Substitutions in a minibinder modelled against a Bradyrhizobium HPP family protein

An arginine on a target helix marks the binding site, next to an exposed strand that can pair with a strand of the binder. The target is an HPP family protein from Bradyrhizobium, possibly a single domain of it, and the binder has 72 residues. All structures and binding effects are computed, not measured.

Target sequence: MYEFLQETVADNMTRSARSVAPEMTVGDLYRLFASDDYDAYPVLRDDVVVGFVTKLDALKVFAFTPDQMLPHYDDRMGTTVDEIMSCDVIAVEPDTNLQRVLHLMVSHRLKSLPVIDKYHQLVGIIAREDIMRALARCTKRQAPPLVPCETVRCLRLA

Starting binder: MRRRIRRRIAVAADPDVDGEPIEVVPASDLPPVAEFLREGAAVYFEDEDGDFFAVRDENGRARIYRDRLRRR

The predicted pose of the binder on its target:
Amino acid sequence: MYEFLQETVADNMTRSARSVAPEMTVGDLYRLFASDDYDAYPVLRDDVVVGFVTKLDALKVFAFTPDQMLPHYDDRMGTTVDEIMSCDVIAVEPDTNLQRVLHLMVSHRLKSLPVIDKYHQLVGIIAREDIMRALARCTKRQAPPLVPCETVRCLRLA
Amino acid sequence: MRRRIRRRIAVAADPDVDGEPIEVVPASDLPPVAEFLREGAAVYFEDEDGDFFAVRDENGRARIYRDRLRRR
Repeated sequence: MYEFLQETVADNMTRSARSVAPEMTVGDLYRLFASDDYDAYPVLRDDVVVGFVTKLDALKVFAFTPDQMLPHYDDRMGTTVDEIMSCDVIAVEPDTNLQRVLHLMVSHRLKSLPVIDKYHQLVGIIAREDIMRALARCTKRQAPPLVPCETVRCLRLA
Repeated sequence: MRRRIRRRIAVAADPDVDGEPIEVVPASDLPPVAEFLREGAAVYFEDEDGDFFAVRDENGRARIYRDRLRRR
């Protein structure tokens, strides 16, 4: 666990992160989500992050409102990313510690965050899976036994 | 006149700050930004006058700077 406190975004991020354009249709976005294992894409205009679009954003257009899905499916395929994306983006930098990233993910219920450099260019994406891999790596080298169940009873809140 | 903020990016890092802020305001004057300033983030935003960022000072105010590192 001490080694996890020294881990940075740069050493754990996906460097070849795919991004999407604001003008991309939701139909094309849905195909990307079906073929890729990402939960979200940064939205770029002129090499600048202008938004962030998730599987949930895409799904709100289509699938989990069945009556909306049937009568207007073709019209909804033409909706654009900029119409559904979040313009309130939380980003990190390559030298940000993973502990800080985890805090942001928990505080804001985020599954992934874009990584930008000092010039605001997208340089990667960091996801909960990356955090999990870093934790697993760090605990495997320092795998002392966890606290027994009897000790856990002492941690109960009133 | 209140700023009409179009887009926000909260970055969990310390930006390189050169010179004096163009404006120092109470964080409450920037409601879309204030939440992220409490997280200790630099908040980059765009309005009709250009691109800016804000950081929190020691007194809980927002120090606003022009974002001169952003490429067009």

Initially, binder Arg8, Ala10 and Ala12 form backbone hydrogen bonds along target Cys87, Val89 and Ala91, and Ala12 also rests against that arginine, Arg100. Each mutant is built on and compared with the incumbent, the best design so far.

The first mutant carries Arg8→Ala + Ala13→Pro + Glu39→Tyr + Arg71→Gly. Arg8 forms a salt bridge with target Asp88, Ala13 touches target Glu93, Glu39 has a backbone hydrogen bond to target Arg100, and Arg71 only grazes the surface. Together the substitutions are predicted to disfavor binding. No reliable complex emerges; losing the salt bridge is one possible cause.

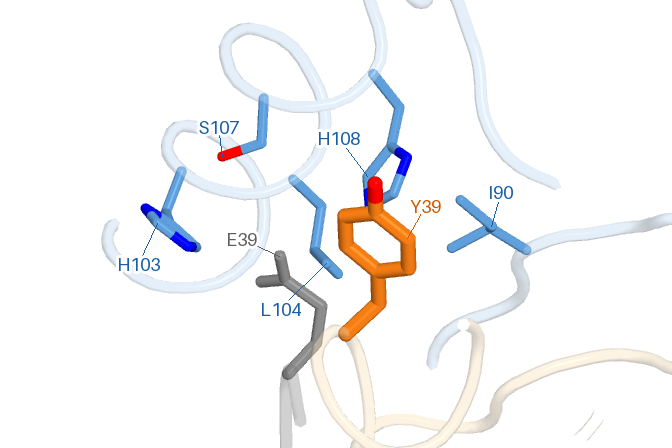
Glu39→Tyr, overlaid on the earlier pose near target Ile90, Leu104 and His108, with the old side chain gray, the new one orange and target residues blue. Throughout, dashed lines are the polar contacts of just the one model drawn; the text counts only contacts that most of the models share.

In Arg7→Leu + Tyr44→Ile + Arg71→Val, the original Arg7 lies against target Val50 near the like-charged target Arg45, and Tyr44 contacts target His120. If we introduce this set, the prediction is looser binding. The pose is uncertain, but removing an aromatic partner of His120 may outweigh any relief of repulsion.

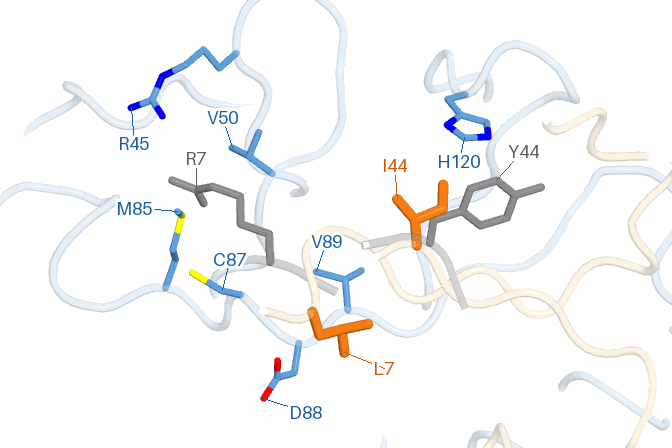
Arg7→Leu + Tyr44→Ile, overlaid on the earlier pose near target Arg45, Val50 and His120.

Leu69→Phe enlarges a loop residue that brushes target Lys118 and Tyr119. Relative to the incumbent, it makes an about equivalent binder in the prediction and is not retained. Without a dependable pose, the ring's contacts are unknown.

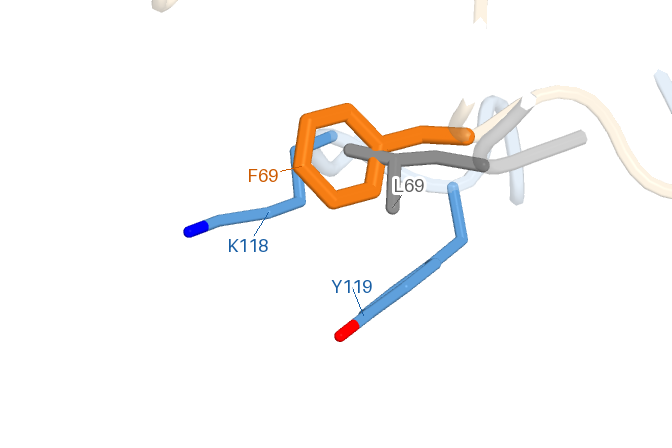
Leu69→Phe beside target Lys118 and Tyr119.

Arg8→Phe + Ala10→Leu + Glu39→Leu + Phe53→Leu alters two strand-pairing residues, the loop glutamate by target Arg100, and a phenylalanine with no lasting target contact. Following these substitutions, the binder is expected to bind more weakly. Its placement is unresolved. Phe8 cannot keep the salt bridge, and added bulk might hinder strand pairing.

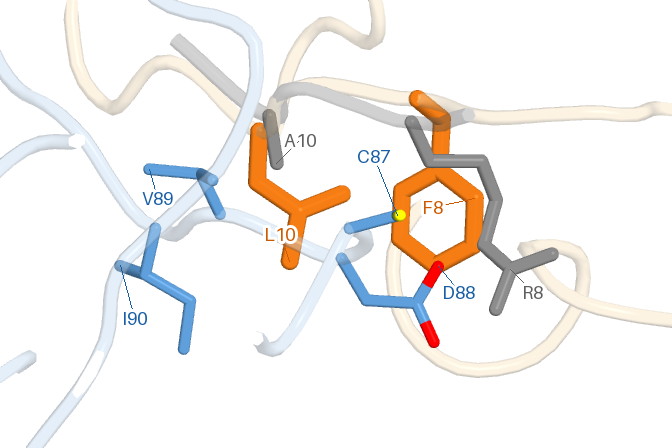
Arg8→Phe + Ala10→Leu along target Cys87, Asp88, Val89 and Ile90.

Arg6→Lys replaces a loop residue that skims target Cys87. When it is applied, predicted binding persists essentially unchanged, and the starting design remains the incumbent. Lys6 finds no stable partner, although binder Ile9 gains contact with target Val89. Exchanging one positive charge for another here appears to matter little.

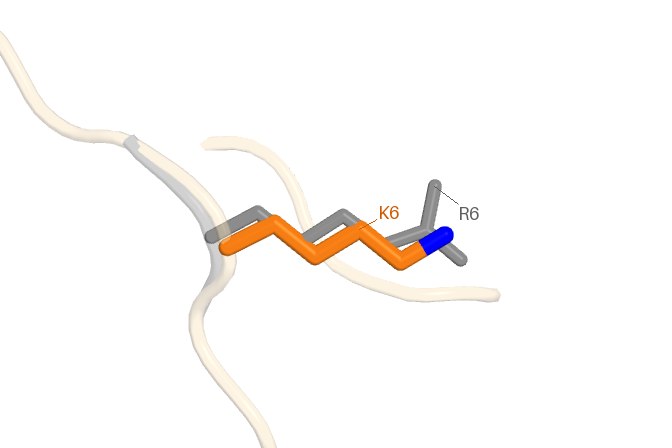
Arg6→Lys, with no target residue near enough to draw.

Arg7→Lys + Val11→Gly + Glu39→Val changes residues that meet target Val50, Glu93 and Arg100, respectively. This combination within the binding region disfavors computed binding. No trustworthy pose results, but glycine removes side-chain packing and may loosen the pairing strand.

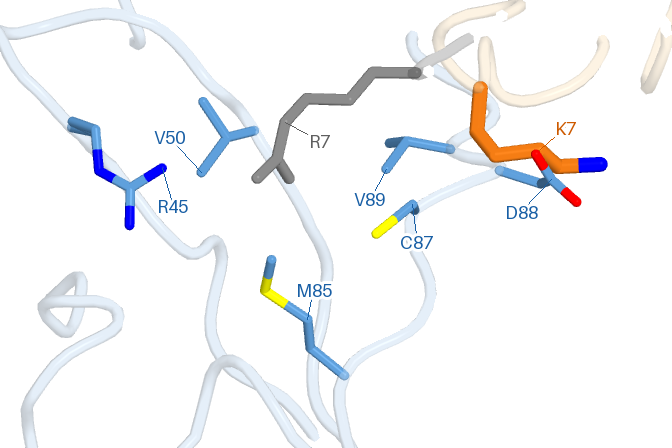
Arg7→Lys, overlaid on the earlier pose near target Arg45 and Val50.

In Val33→Met + Leu37→Val + Ala41→Glu, the first two original residues lack consistent target contacts, and Ala41 just reaches target Arg100. Introducing the three gives tighter predicted binding, and this mutant becomes the incumbent. Met33 lies against target Asp88 and Val89, Val37 grazes Arg100, and Glu41 forms a salt bridge with it. Binder Ile9 and Asp16 gain contacts with target Val89 and Lys118, respectively, while binder Glu39 loses its bond to Arg100 and binder Arg38 comes near that like charge. The new charge pair and methionine's longer reach are plausible contributors, though neither is isolated.

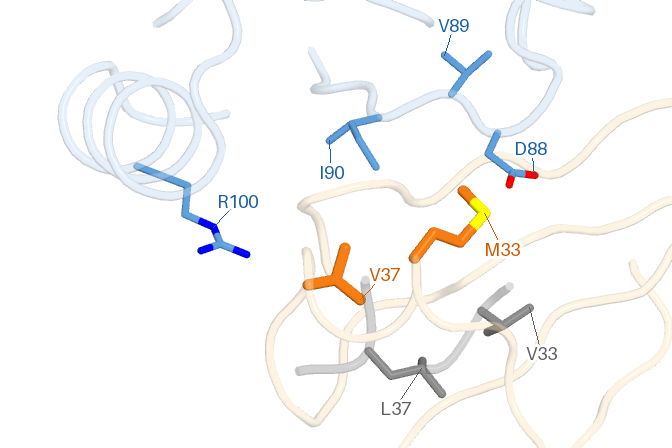
Val33→Met + Leu37→Val near target Asp88, Val89 and Arg100, with the old binder overlaid on the new pose.

Ile9→Leu moves a branch in a strand side chain that contacts target Val49 and Val89. Relative to the incumbent, it makes a far poorer binder in the model, with no reliable pose. Both residues are hydrophobic and equal in size, so isoleucine's shape or stronger preference for strands probably matters.

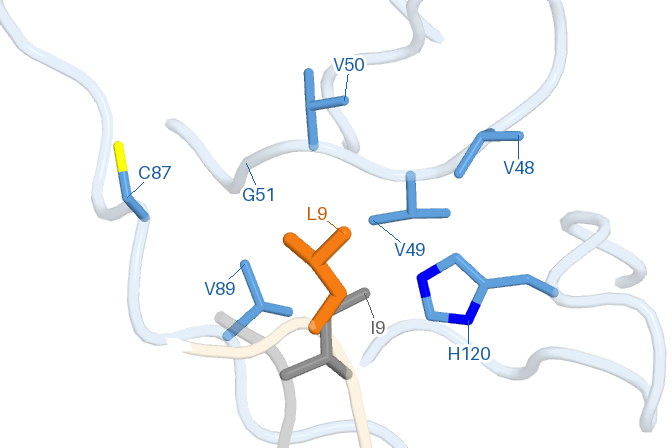
Ile9→Leu among target Val49, Val89 and His120.

Asp14→Glu lengthens a loop residue in marginal contact with target Lys118. Following this substitution, the binder is predicted to bind more strongly, and Glu14 is carried forward. It has no persistent target partner, and binder Asp16 loses contact with Lys118, so the contacts do not explain the gain.

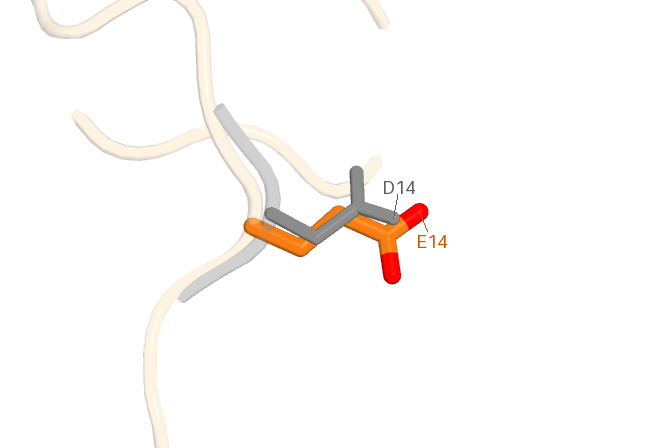
Asp14→Glu, with no target residue within drawing range.

Arg7→Ala + Pro31→Ala + Phe36→Tyr + Asn59→Asp includes two interface positions: Arg7 touches target Val50, and the helical Phe36 touches target Ile90, His108 and Leu110. When the set is applied, modelled binding strengthens greatly, giving a new incumbent. Ala7 still meets Val50. Tyr36 keeps Ile90 and His108, loses Leu110 and hydrogen-bonds to the backbone of target Arg100. Binder Glu35 gains a backbone hydrogen bond to His108, Leu69 settles against target Tyr119, and Met33 loses contact with Ile90. The added hydroxyl and smaller residue at position 7 may both help, although indirect effects of Ala31 and Asp59 cannot be excluded.

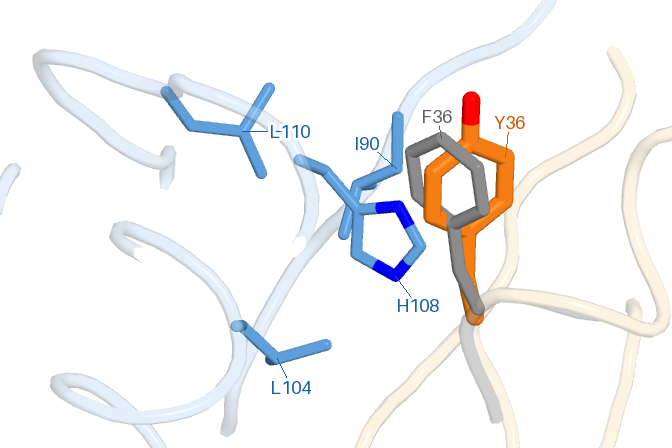
Phe36→Tyr against target Ile90, Leu104, His108 and Leu110.

Val11→Ala + Glu35→Ala + Arg70→Glu replaces residues that contact target Glu93, His108 and His120, respectively. These substitutions strongly disfavor predicted binding. The complex is not reliably placed; lost packing and the charge reversal are both candidate causes.

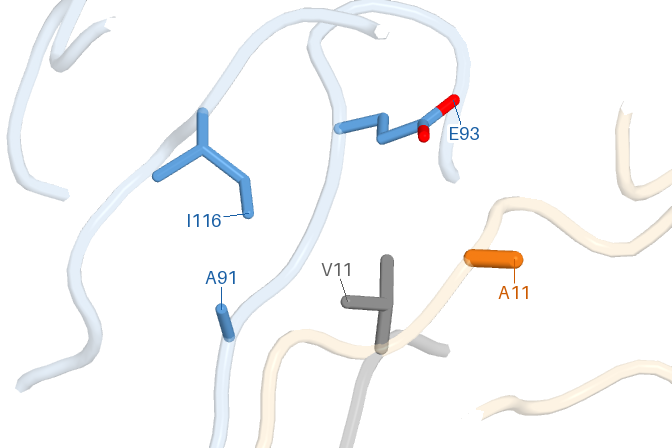
Val11→Ala, overlaid on the earlier pose near target Ala91, Glu93 and Ile116.

Ile5→Phe + Ala7→Leu + Ala12→Val enlarges three loop residues. Ile5 contacts target Pro22, Arg45, Val50 and Met85, Ala7 touches Val50, and Ala12 meets target Ala91, Thr96 and Arg100. If we introduce all three, we expect much looser binding. Leu7 adds target Cys87 and Val12 adds target Val92 and Leu104, but Phe5 leaves its patch and binder Leu69 loses target Tyr119. These losses may outweigh the gains, which include new contacts from binder Ile9 and Arg70 to target His120.

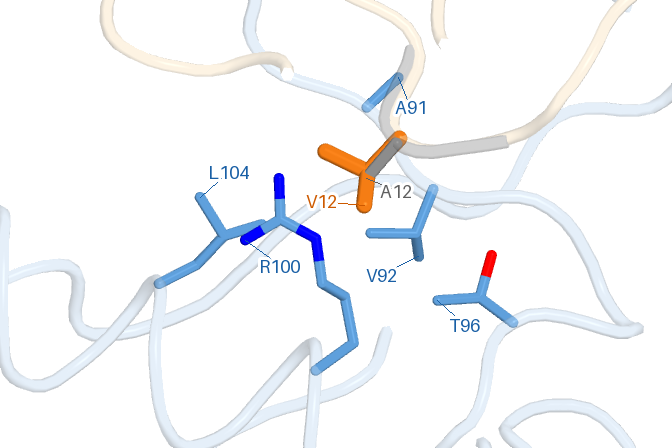
Ala12→Val near target Ala91, Val92, Thr96, Arg100 and Leu104.

Arg8→Leu + Glu41→Asp alters the salt-bridge partners of target Asp88 and Arg100. Compared with the incumbent, the pair yields a much poorer predicted binder without a settled pose. Leucine has no charge and aspartate may be too short, but their effects cannot be separated.

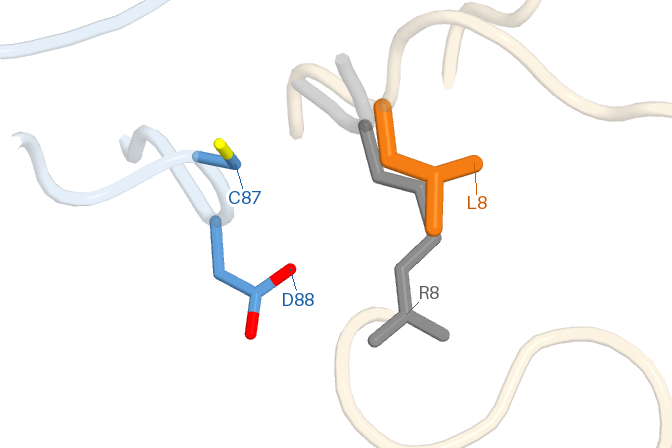
Arg8→Leu beside target Cys87 and Asp88.

Ile9→Met + Val11→Ile + Arg70→Gln changes residues resting on target Val89, Glu93 and His120, respectively. Following these substitutions, computed binding is far weaker. Met9 reaches target Val49, Val89, Ile116 and His120, Ile11 keeps Glu93, and Gln70 only brushes target Tyr119. Wider contact at position 9 may not compensate for losing isoleucine's shape, or the packing at position 70.

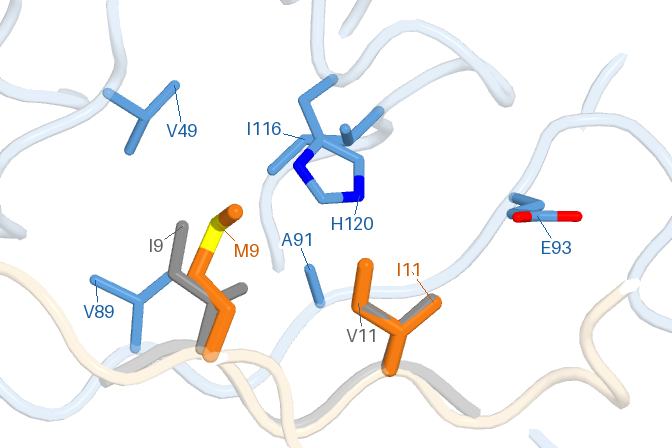
Ile9→Met + Val11→Ile near target Val49, Val89, Glu93 and Ile116.

Ile9→Glu puts a carboxylate where isoleucine meets target Val89. When it is applied, binding is expected to weaken sharply. No credible pose is obtained, plausibly because burying a charge among nonpolar side chains is costly.

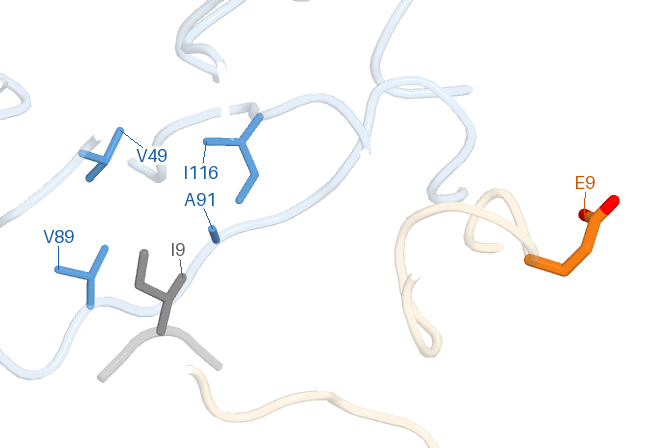
Ile9→Glu, overlaid on the earlier pose near target Val49, Val89, Ala91 and Ile116.

Val11→Met + Arg70→Ile replaces residues lying against target Glu93 and His120, respectively. The pair favors predicted binding and is retained. Met11 contacts target Ala91, Val92 and Ile116 as well as Glu93, and Ile70 keeps His120, while binder Glu35 loses its hydrogen bond to target His108. Methionine probably reaches nonpolar surface that shorter side chains miss, although Ile70 may share the credit.

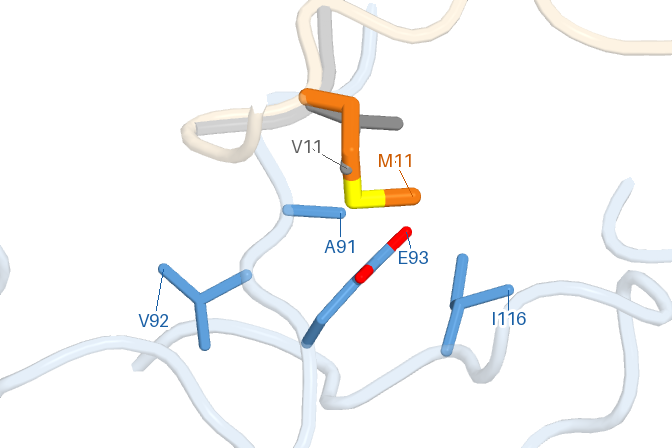
Val11→Met against target Ala91, Val92, Glu93 and Ile116.

This mutant is the best design overall and is predicted to bind far better than the start. It carries Arg7→Ala + Val11→Met + Asp14→Glu + Pro31→Ala + Val33→Met + Phe36→Tyr + Leu37→Val + Ala41→Glu + Asn59→Asp + Arg70→Ile.

Final binder: MRRRIRARIAMAAEPDVDGEPIEVVPASDLAPMAEYVREGEAVYFEDEDGDFFAVRDEDGRARIYRDRLIRR

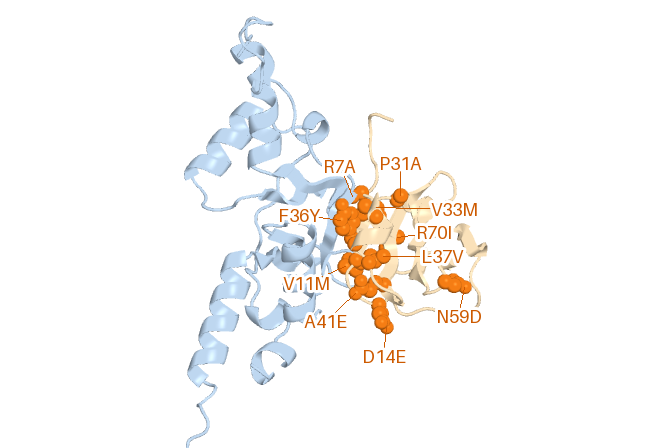
The final complex, with the target pale blue, the binder pale orange and side chains that differ from the start as orange spheres.

The predictions favor a binder whose positions 8, 10 and 12 pair through the backbone with target Cys87 to Ala91, supported by Arg8 opposite target Asp88 and Glu41 opposite target Arg100. Isoleucine at position 9 has the most direct support, although it is not among the steady contacts of the final model. Glutamate at 14 is also favored on its own, for unclear reasons. Combined substitutions point to alanine at 7, methionine at 11 and 33, tyrosine at 36 against target Ile90 and His108, and a side chain at 70 that stays against target His120. The predictions argue against leucine or glutamate at 9 and, less directly, against removing the charge at 8, shortening 11 or 41, or enlarging 5, 7 and 12 together.